Q: What is the target, and where does the binder sit?

A: It is Bcp1, a peroxiredoxin from Schizosaccharomyces pombe. The binder, a nanobody, is modelled against a patch of loops and neighbouring strand and helix residues. All structures and binding effects here are predictions, presumably reasonable but not measured.

Q: I have both sequences, numbered sequentially along each chain rather than by an antibody scheme.

Target: MDAPRRSSRLAAKIANVLDSKGTIIPEAAPVMLKKPAKDESVDSTIQVGDVIPDITLPDEDGTSIRLRDITANKGLVIFAYPKASTPGCTKQGCGFRDNYPKIQASDYEVLGLSFDTSKAQKAFKDKQNFPYHLLSDPKGELIKKLGAEKPGGGKLFRSHWIFEKGTGKCIVKEIDISPLVSVDKAFAVITDSEP

Starting nanobody: QVQLVESGGGLVQPGGSLRLSCAASGFSFGDYGMTWVRQAPGKGPEWIATISFDGDTYYADSTKGRFTISRDNAKNTLYLQMTSLKPEDTALYYCARFNGYSFGGIVYDYRGPGTQVTVSS

This is the structural model for those sequences.
Amino acid sequence: MDAPRRSSRLAAKIANVLDSKGTIIPEAAPVMLKKPAKDESVDSTIQVGDVIPDITLPDEDGTSIRLRDITANKGLVIFAYPKASTPGCTKQGCGFRDNYPKIQASDYEVLGLSFDTSKAQKAFKDKQNFPYHLLSDPKGELIKKLGAEKPGGGKLFRSHWIFEKGTGKCIVKEIDISPLVSVDKAFAVITDSEP
Amino acid sequence: QVQLVESGGGLVQPGGSLRLSCAASGFSFGDYGMTWVRQAPGKGPEWIATISFDGDTYYADSTKGRFTISRDNAKNTLYLQMTSLKPEDTALYYCARFNGYSFGGIVYDYRGPGTQVTVSS
Repeated sequence: MDAPRRSSRLAAKIANVLDSKGTIIPEAAPVMLKKPAKDESVDSTIQVGDVIPDITLPDEDGTSIRLRDITANKGLVIFAYPKASTPGCTKQGCGFRDNYPKIQASDYEVLGLSFDTSKAQKAFKDKQNFPYHLLSDPKGELIKKLGAEKPGGGKLFRSHWIFEKGTGKCIVKEIDISPLVSVDKAFAVITDSEP
Repeated sequence: QVQLVESGGGLVQPGGSLRLSCAASGFSFGDYGMTWVRQAPGKGPEWIATISFDGDTYYADSTKGRFTISRDNAKNTLYLQMTSLKPEDTALYYCARFNGYSFGGIVYDYRGPGTQVTVSS
């Protein structure tokens, strides 16, 4: 809860006022201005308050999953990891697995996300017994729109996002967050939003 | 209650050096990426450098090779070591918690009030 606090809270409130979470700065490094992205409107990344992208990606079995079909009926947490079957990614994924019954009881679904192929995602899911699906995004279509891609492309920052049931609005965006803190933060939000 | 407080700014001559510090509190500092942004008089904000939670660093071309971002997670402190300072480095320097990239720069969710760096003869 962001209850009003005394003047010592001004730094946090100033940050919220100056950048309603996810403020985009800076627009104008000279090098960046000289080399605009190929399609700047397409390269804009989601911020808190924006609706989940209308993207469909294959899961670990190659089955198409349309994100907005999920958010129409449930809340959704998406967590992104640099590479399937690595220690940090395993910690994050297992943390969501271990909390999955309570996440589902709060009317939320979980999806993993990385550049890995469906085959690599399937191996990861099977070895760790994940009860949720892992999206394969080798071209980074969703990863780019969610704002997790690293400079130079082809790699991502460990992240998670939470989307509201029905509206599909992003209510949480956390980029470059450690594996276990990602799980703890996402779980806290999900369980507080379910009375 | 995320709080970021910059210090170490001041007046320096061209060619000089400064080390900026940012004291962080109210969150698990070592588990998040951090960034430095500056704003020169009459200009928009400009990204300087980012350090991820796992230590990887990224630099803007304008300051690459002259500025070094670092962190001390035990002290909850972010640093910017600046060398070979130029008059065009004159700006208000902000510490911020990194929240991804977008067109033309970076995204952050919290930032401090800034510390002034002035480079002049």

What do Tyr58→Met in the binder's CDR2 and Gly104→Asn in CDR3 do?

A: They are predicted to be neutral, so the start remains the working design. Methionine covers target Pro151 and Phe157 as tyrosine does. The binder docks differently, and Asn104 gains backbone hydrogen bonds to target Ala15, Val31 and Met32, without evident benefit.

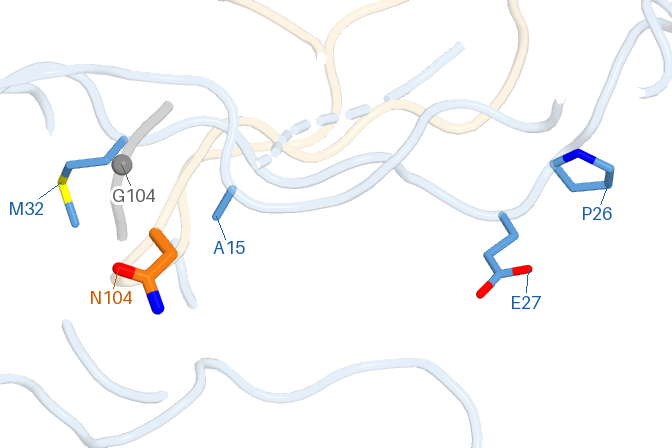
Gly104→Asn near target Ala15, Pro26, Glu27 and Met32, with the old residue gray, the new orange and the target blue. The close-ups each come from a single predicted structure, whose polar contacts are dashed; some don't hold up in repeat predictions, and the text doesn't count them.

Q: What about Gly100→Leu, Tyr108→His and Tyr110→Met in CDR3?

A: Computed binding goes down sharply. In a different binding orientation, His108 lacks tyrosine's packing against target Asp19 and Ile25, while Leu100 and Met110 offer little contact. No single substitution can be blamed.

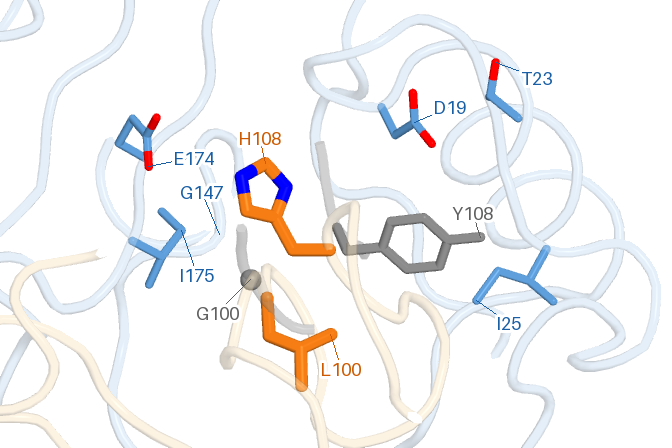
Tyr108→His and Gly100→Leu, with target Asp19, Ile25, Gly147 and Glu174.

Q: And Phe98→Trp alone, in CDR3?

A: That is a large predicted loss. Tryptophan still meets target Phe157 and Asp176, but the binder moves, separating its Phe53 from target Pro179 and its Tyr101 from Phe157. The bigger ring probably crowds this spot.

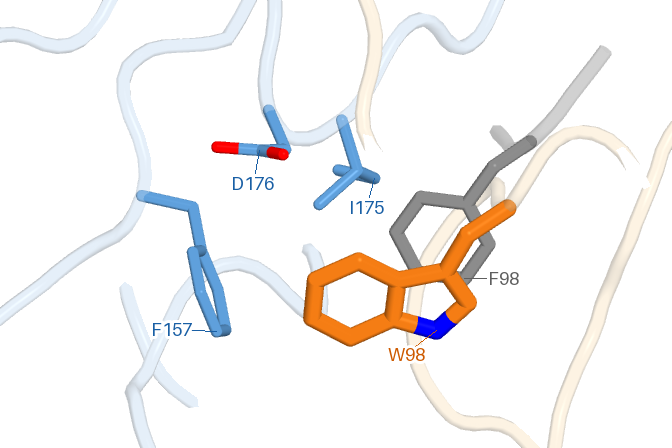
Phe98→Trp beside target Phe157, Ile175 and Asp176.

Q: How does Phe53→Tyr in CDR2 fare with Tyr101→Leu and Tyr108→Val in CDR3?

A: This step is predicted to boost binding and becomes the working design. Tyr53 keeps the ring's packing along target Asp176 to Pro179 and adds a hydrogen bond to Arg158, a plausible benefit of its hydroxyl. Leu101 leaves target Phe157 but gains backbone hydrogen bonds to Thr45 and Gly147, while Val108 bonds to target Thr23 backbone to backbone. Their individual effects cannot be separated.

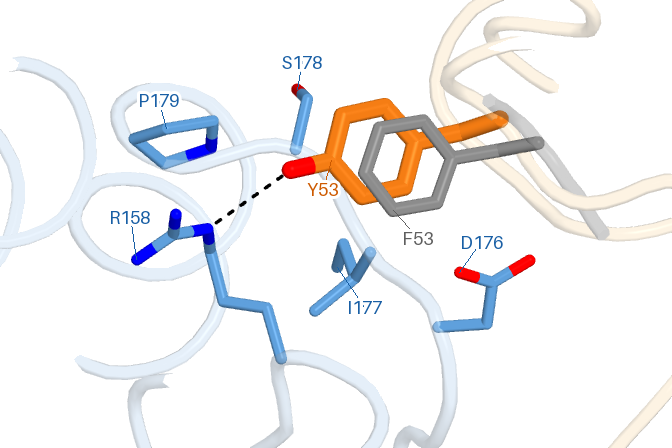
Phe53→Tyr with target Arg158 and Asp176 to Pro179.

Q: What follows from Leu101→Phe?

A: Computed binding goes up, and the substitution is carried forward. Phe101 gives up leucine's backbone hydrogen bonds and lies against target Pro151 and Phe157, as the original tyrosine does. Those rings likely suit a flat aromatic partner.

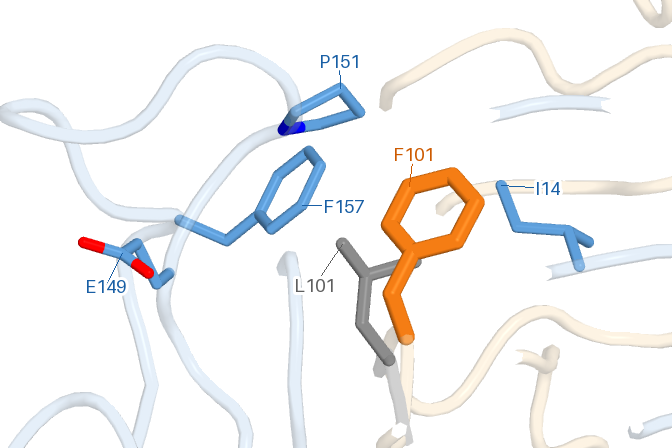
Leu101→Phe overlaid near target Pro151 and Phe157.

Q: What about Gly105→Met, Ile106→Arg and Tyr110→Phe in CDR3?

A: Together they are predicted to be strongly deleterious. The binder sits differently, with Met105 reaching target Val31, Arg106 finding no stable partner and Phe110 losing tyrosine's faint contact with target Pro26. These contacts hardly explain the drop.

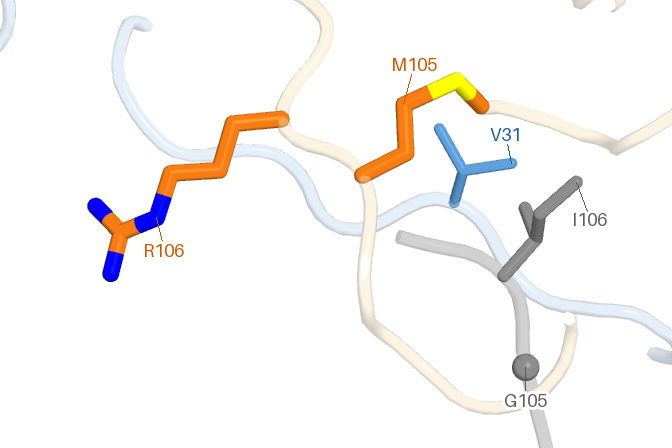
Gly105→Met and Ile106→Arg overlaid near target Val31.

Q: And Tyr32→Leu in CDR1, with Asn99→Tyr and Asp109→Met in CDR3?

A: The result is a predicted loss. Leu32 keeps target Ile177 but loses Val181, and Tyr99 loses the hydrogen bond to target Ile175. Met109 removes a negative charge near target Glu174, but any relief seems outweighed.

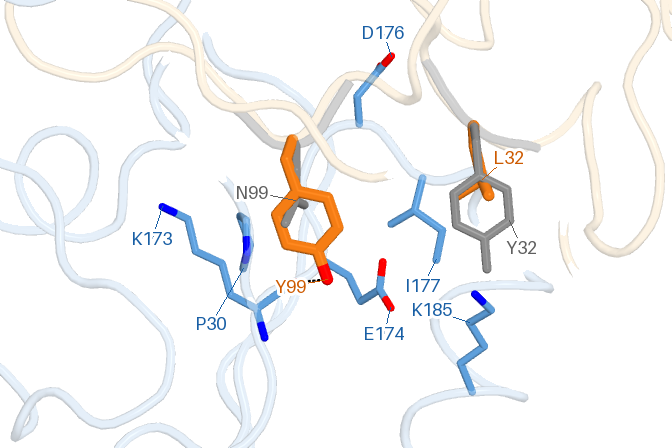
Asn99→Tyr and Tyr32→Leu overlaid near target Pro30, Lys173 and Ile177.

Q: What does Phe103→Leu do in CDR3?

A: Computed binding holds level, so the working design stays. Leucine keeps contact with target Asp43 and, in a different docking, adds Val42 and a backbone hydrogen bond to Ala11. The ring appears dispensable.

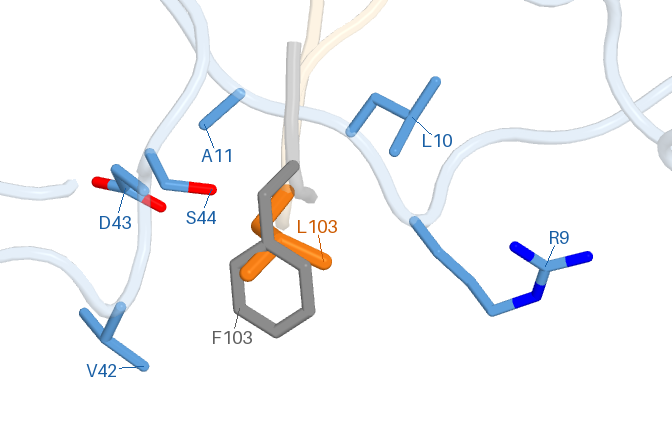
Phe103→Leu with target Ala11, Val42 and Asp43.

Q: How about Gly33→Ser in CDR1 with Tyr53→Phe?

A: The pair is predicted to diminish binding greatly. Ser33 still hydrogen-bonds to target Asp176, but glycine's backbone bonds to it vanish as the binder reorients. Phe53 loses the bonds to target Arg158 and Asp176, so either substitution could be responsible.

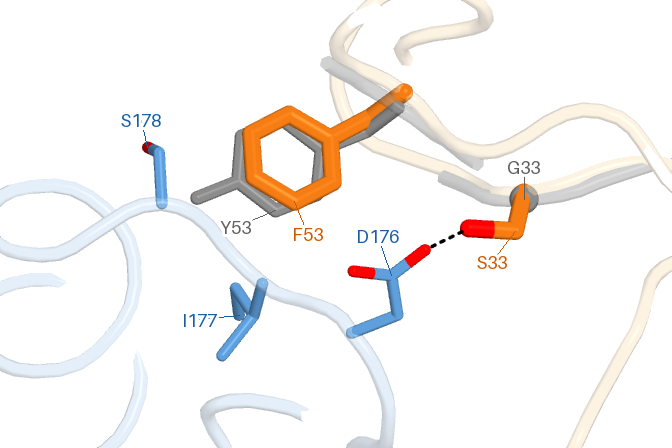
Tyr53→Phe and Gly33→Ser overlaid beside target Asp176, Ile177 and Ser178.

Q: And Gly105→Leu by itself?

A: It is predicted to be neutral and is not kept. Unlike glycine, leucine reaches target Ile24 and Met32 to Lys34. Packing against target Lys173 and Gln47 is lost elsewhere, perhaps cancelling any benefit.

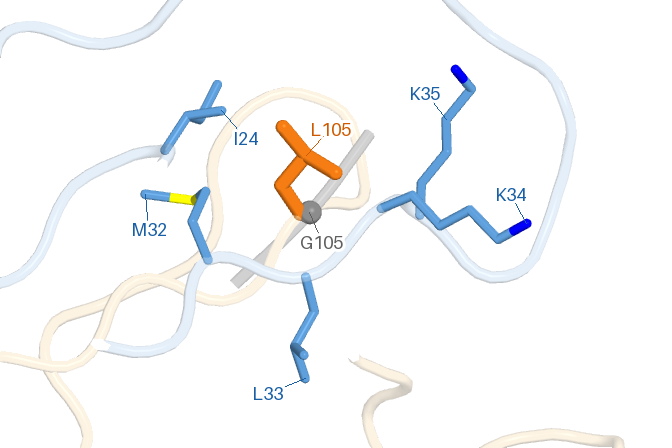
Gly105→Leu overlaid near target Ile24 and Met32 to Lys35.

Q: What if Gly105→Leu comes with Ile106→Val?

A: Again there is no real predicted change. Leu105 now rests on target Ser20 to Gly22 and Pro36, and Val106 gains a backbone hydrogen bond to target Thr23. Such changeable partners suggest that the leucine has no defined pocket.

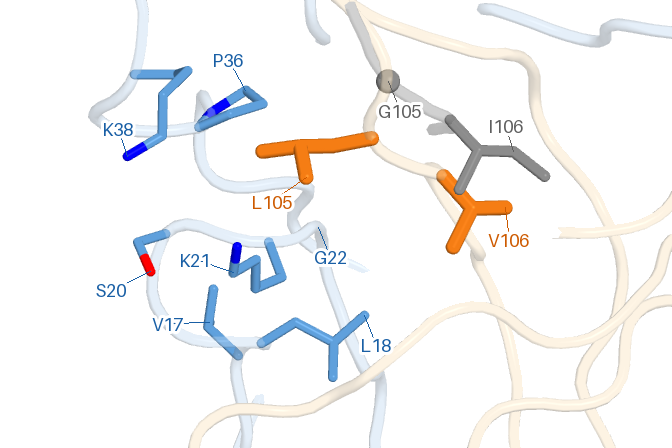
Gly105→Leu and Ile106→Val with target Ser20 to Gly22 and Pro36.

Q: What about Asp31→Phe in CDR1, with Ser102→Arg and Tyr110→Met in CDR3?

A: This step brings a large predicted loss. Phe31 keeps the backbone bond to target Ser178 but cannot make aspartate's side-chain hydrogen bond. Arg102 abandons serine's bond to target Thr45 for Met32 and Lys34, and Met110 only grazes the target. The lost polar links may be the cost.

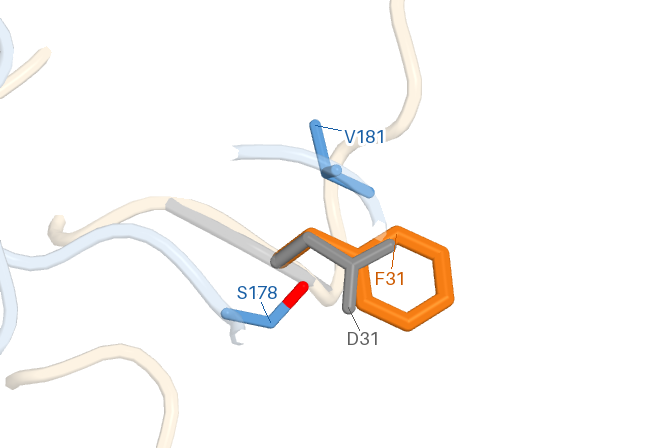
Asp31→Phe overlaid beside target Ser178 and Val181.

Q: And Gly33→Ala, with Ser52→Thr and Tyr58→Leu in CDR2?

A: Computed binding goes down steeply. Ala33 touches target Asp176 without glycine's backbone hydrogen bonds. Thr52 adds packing against target Phe157 and Asp176, and Leu58 keeps tyrosine's partners, so suspicion falls on position 33, where even a methyl group may not fit.

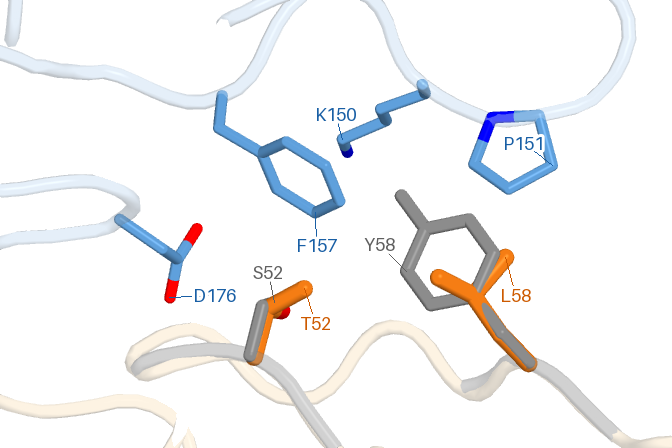
Tyr58→Leu and Ser52→Thr overlaid near target Pro151, Phe157 and Asp176.

Q: What does Asn99→Leu do alone?

A: It is predicted to be highly deleterious. Asparagine's amide hydrogen-bonds to the backbone of target Lys173 and Ile175. Leucine is similar in size but cannot do so and merely brushes that strand, which apparently needs a polar partner.

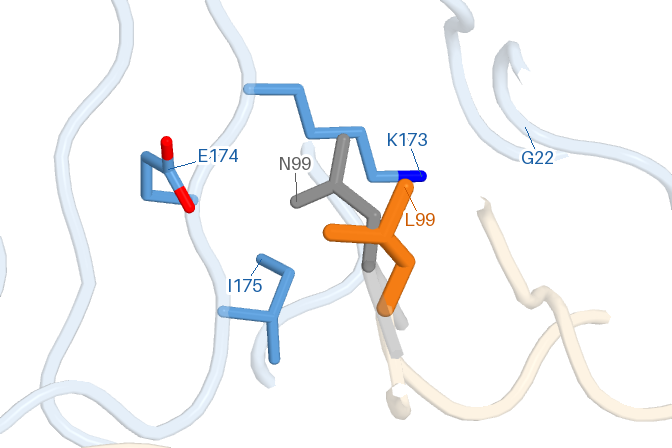
Asn99→Leu beside target Lys173, Glu174 and Ile175.

Q: How does Gly105→Leu fare with Val108→Tyr?

A: Computed binding is about unchanged. Neither position has a lasting contact in the working design. Leu105 now meets target Val17 to Asp19 and Ile25, and Tyr108 hydrogen-bonds to target Ile14 and Asn16. Extra contact with this N-terminal stretch seems to add little.

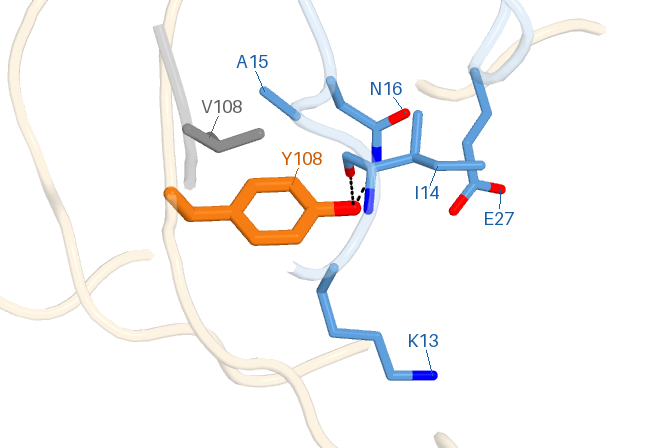
Val108→Tyr with target Lys13 to Asn16 and Glu27.

Q: What about Ser52→Thr, Ser102→Tyr and Phe103→Ser?

A: They are predicted to be neutral, leaving the working design as it is. Thr52 settles against target Phe157 and Asp176. Tyr102 trades the bond to target Thr45 for packing against Leu18, Val42 and Asp43, possibly making up for the Asp43 contact lost at binder position 103.

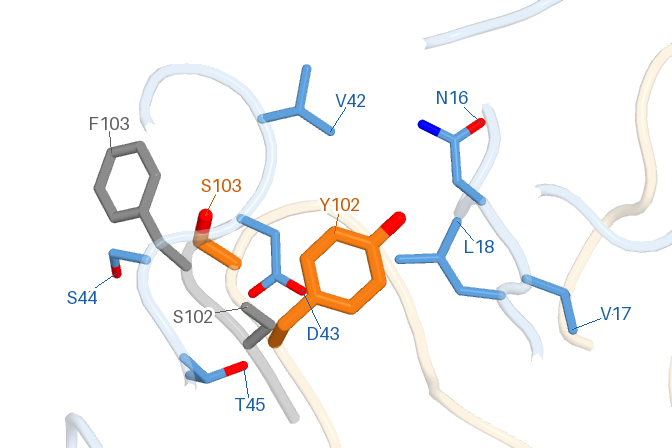
Ser102→Tyr and Phe103→Ser with target Leu18 and Val42 to Thr45.

Q: And Tyr58→Leu with Phe98→Leu?

A: Neither gain nor loss is predicted, and the pair is not kept. Despite a different orientation, Leu58 still covers target Pro151 and Phe157, and Leu98 still meets target Phe157 and Asp176. Smaller hydrophobic side chains seem sufficient at both positions.

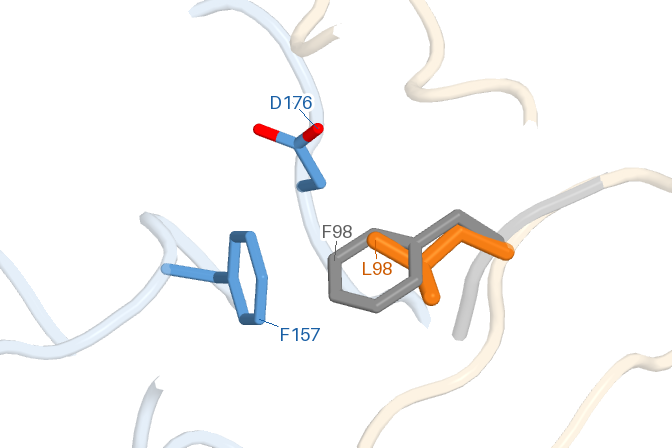
Phe98→Leu overlaid beside target Phe157 and Asp176.

Q: What do Phe103→Gly and Val108→Tyr do together?

A: They give a slight predicted gain and enter the working design. Gly103 replaces ring packing against target Asp43 with a backbone hydrogen bond, and Tyr108 reaches target Val31, which valine does not. Binder Ser102 also gains a bond to target Thr45. Neither substitution is isolated.

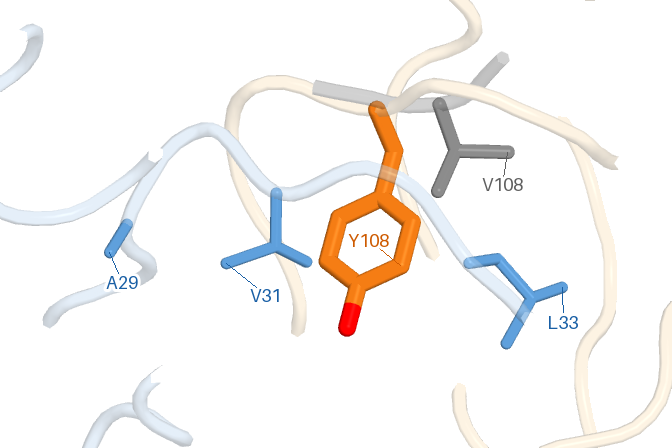
Val108→Tyr with target Ala29, Val31 and Leu33.

Q: Which variant ranks highest overall?

A: That one, which is predicted to bind far better than the start, with a confidently modelled interface. Its net substitutions are Phe53→Tyr, Tyr101→Phe and Phe103→Gly, since position 108 is tyrosine again.

Final nanobody: QVQLVESGGGLVQPGGSLRLSCAASGFSFGDYGMTWVRQAPGKGPEWIATISYDGDTYYADSTKGRFTISRDNAKNTLYLQMTSLKPEDTALYYCARFNGFSGGGIVYDYRGPGTQVTVSS

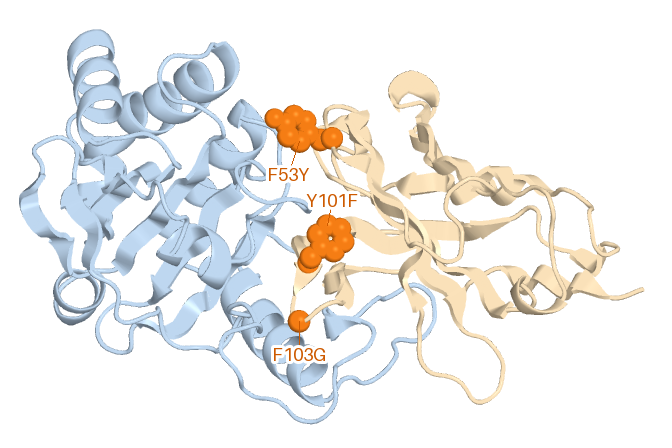
The final complex, with the target pale blue, the binder pale orange and side chains differing from the start as orange spheres.

Q: So what does this target want from a binder?

A: The predictions favor close hydrogen bonding along target Lys173 to Ser178, supplied by binder Asn99, Gly33 and Asp31. The evidence is firmest for the amide at 99, as the others change only in combination. They also favor binder Tyr32 against target Ile177 and Val181, and Tyr53 within reach of target Arg158.

Around target Pro151 and Phe157, they favor hydrophobic binder residues: phenylalanine over leucine at 101, with leucine tolerated at 58 and 98. Binder Asp56 makes a salt bridge to nearby target Lys150, though no step tests it.

They argue against tryptophan at 98, leucine at 99 and probably any side chain at 33. Replacing binder Tyr110 deserves caution, since every such step is a large predicted loss, though always alongside other substitutions. Added bulk at 104 or 105 brings new contacts but no predicted gain.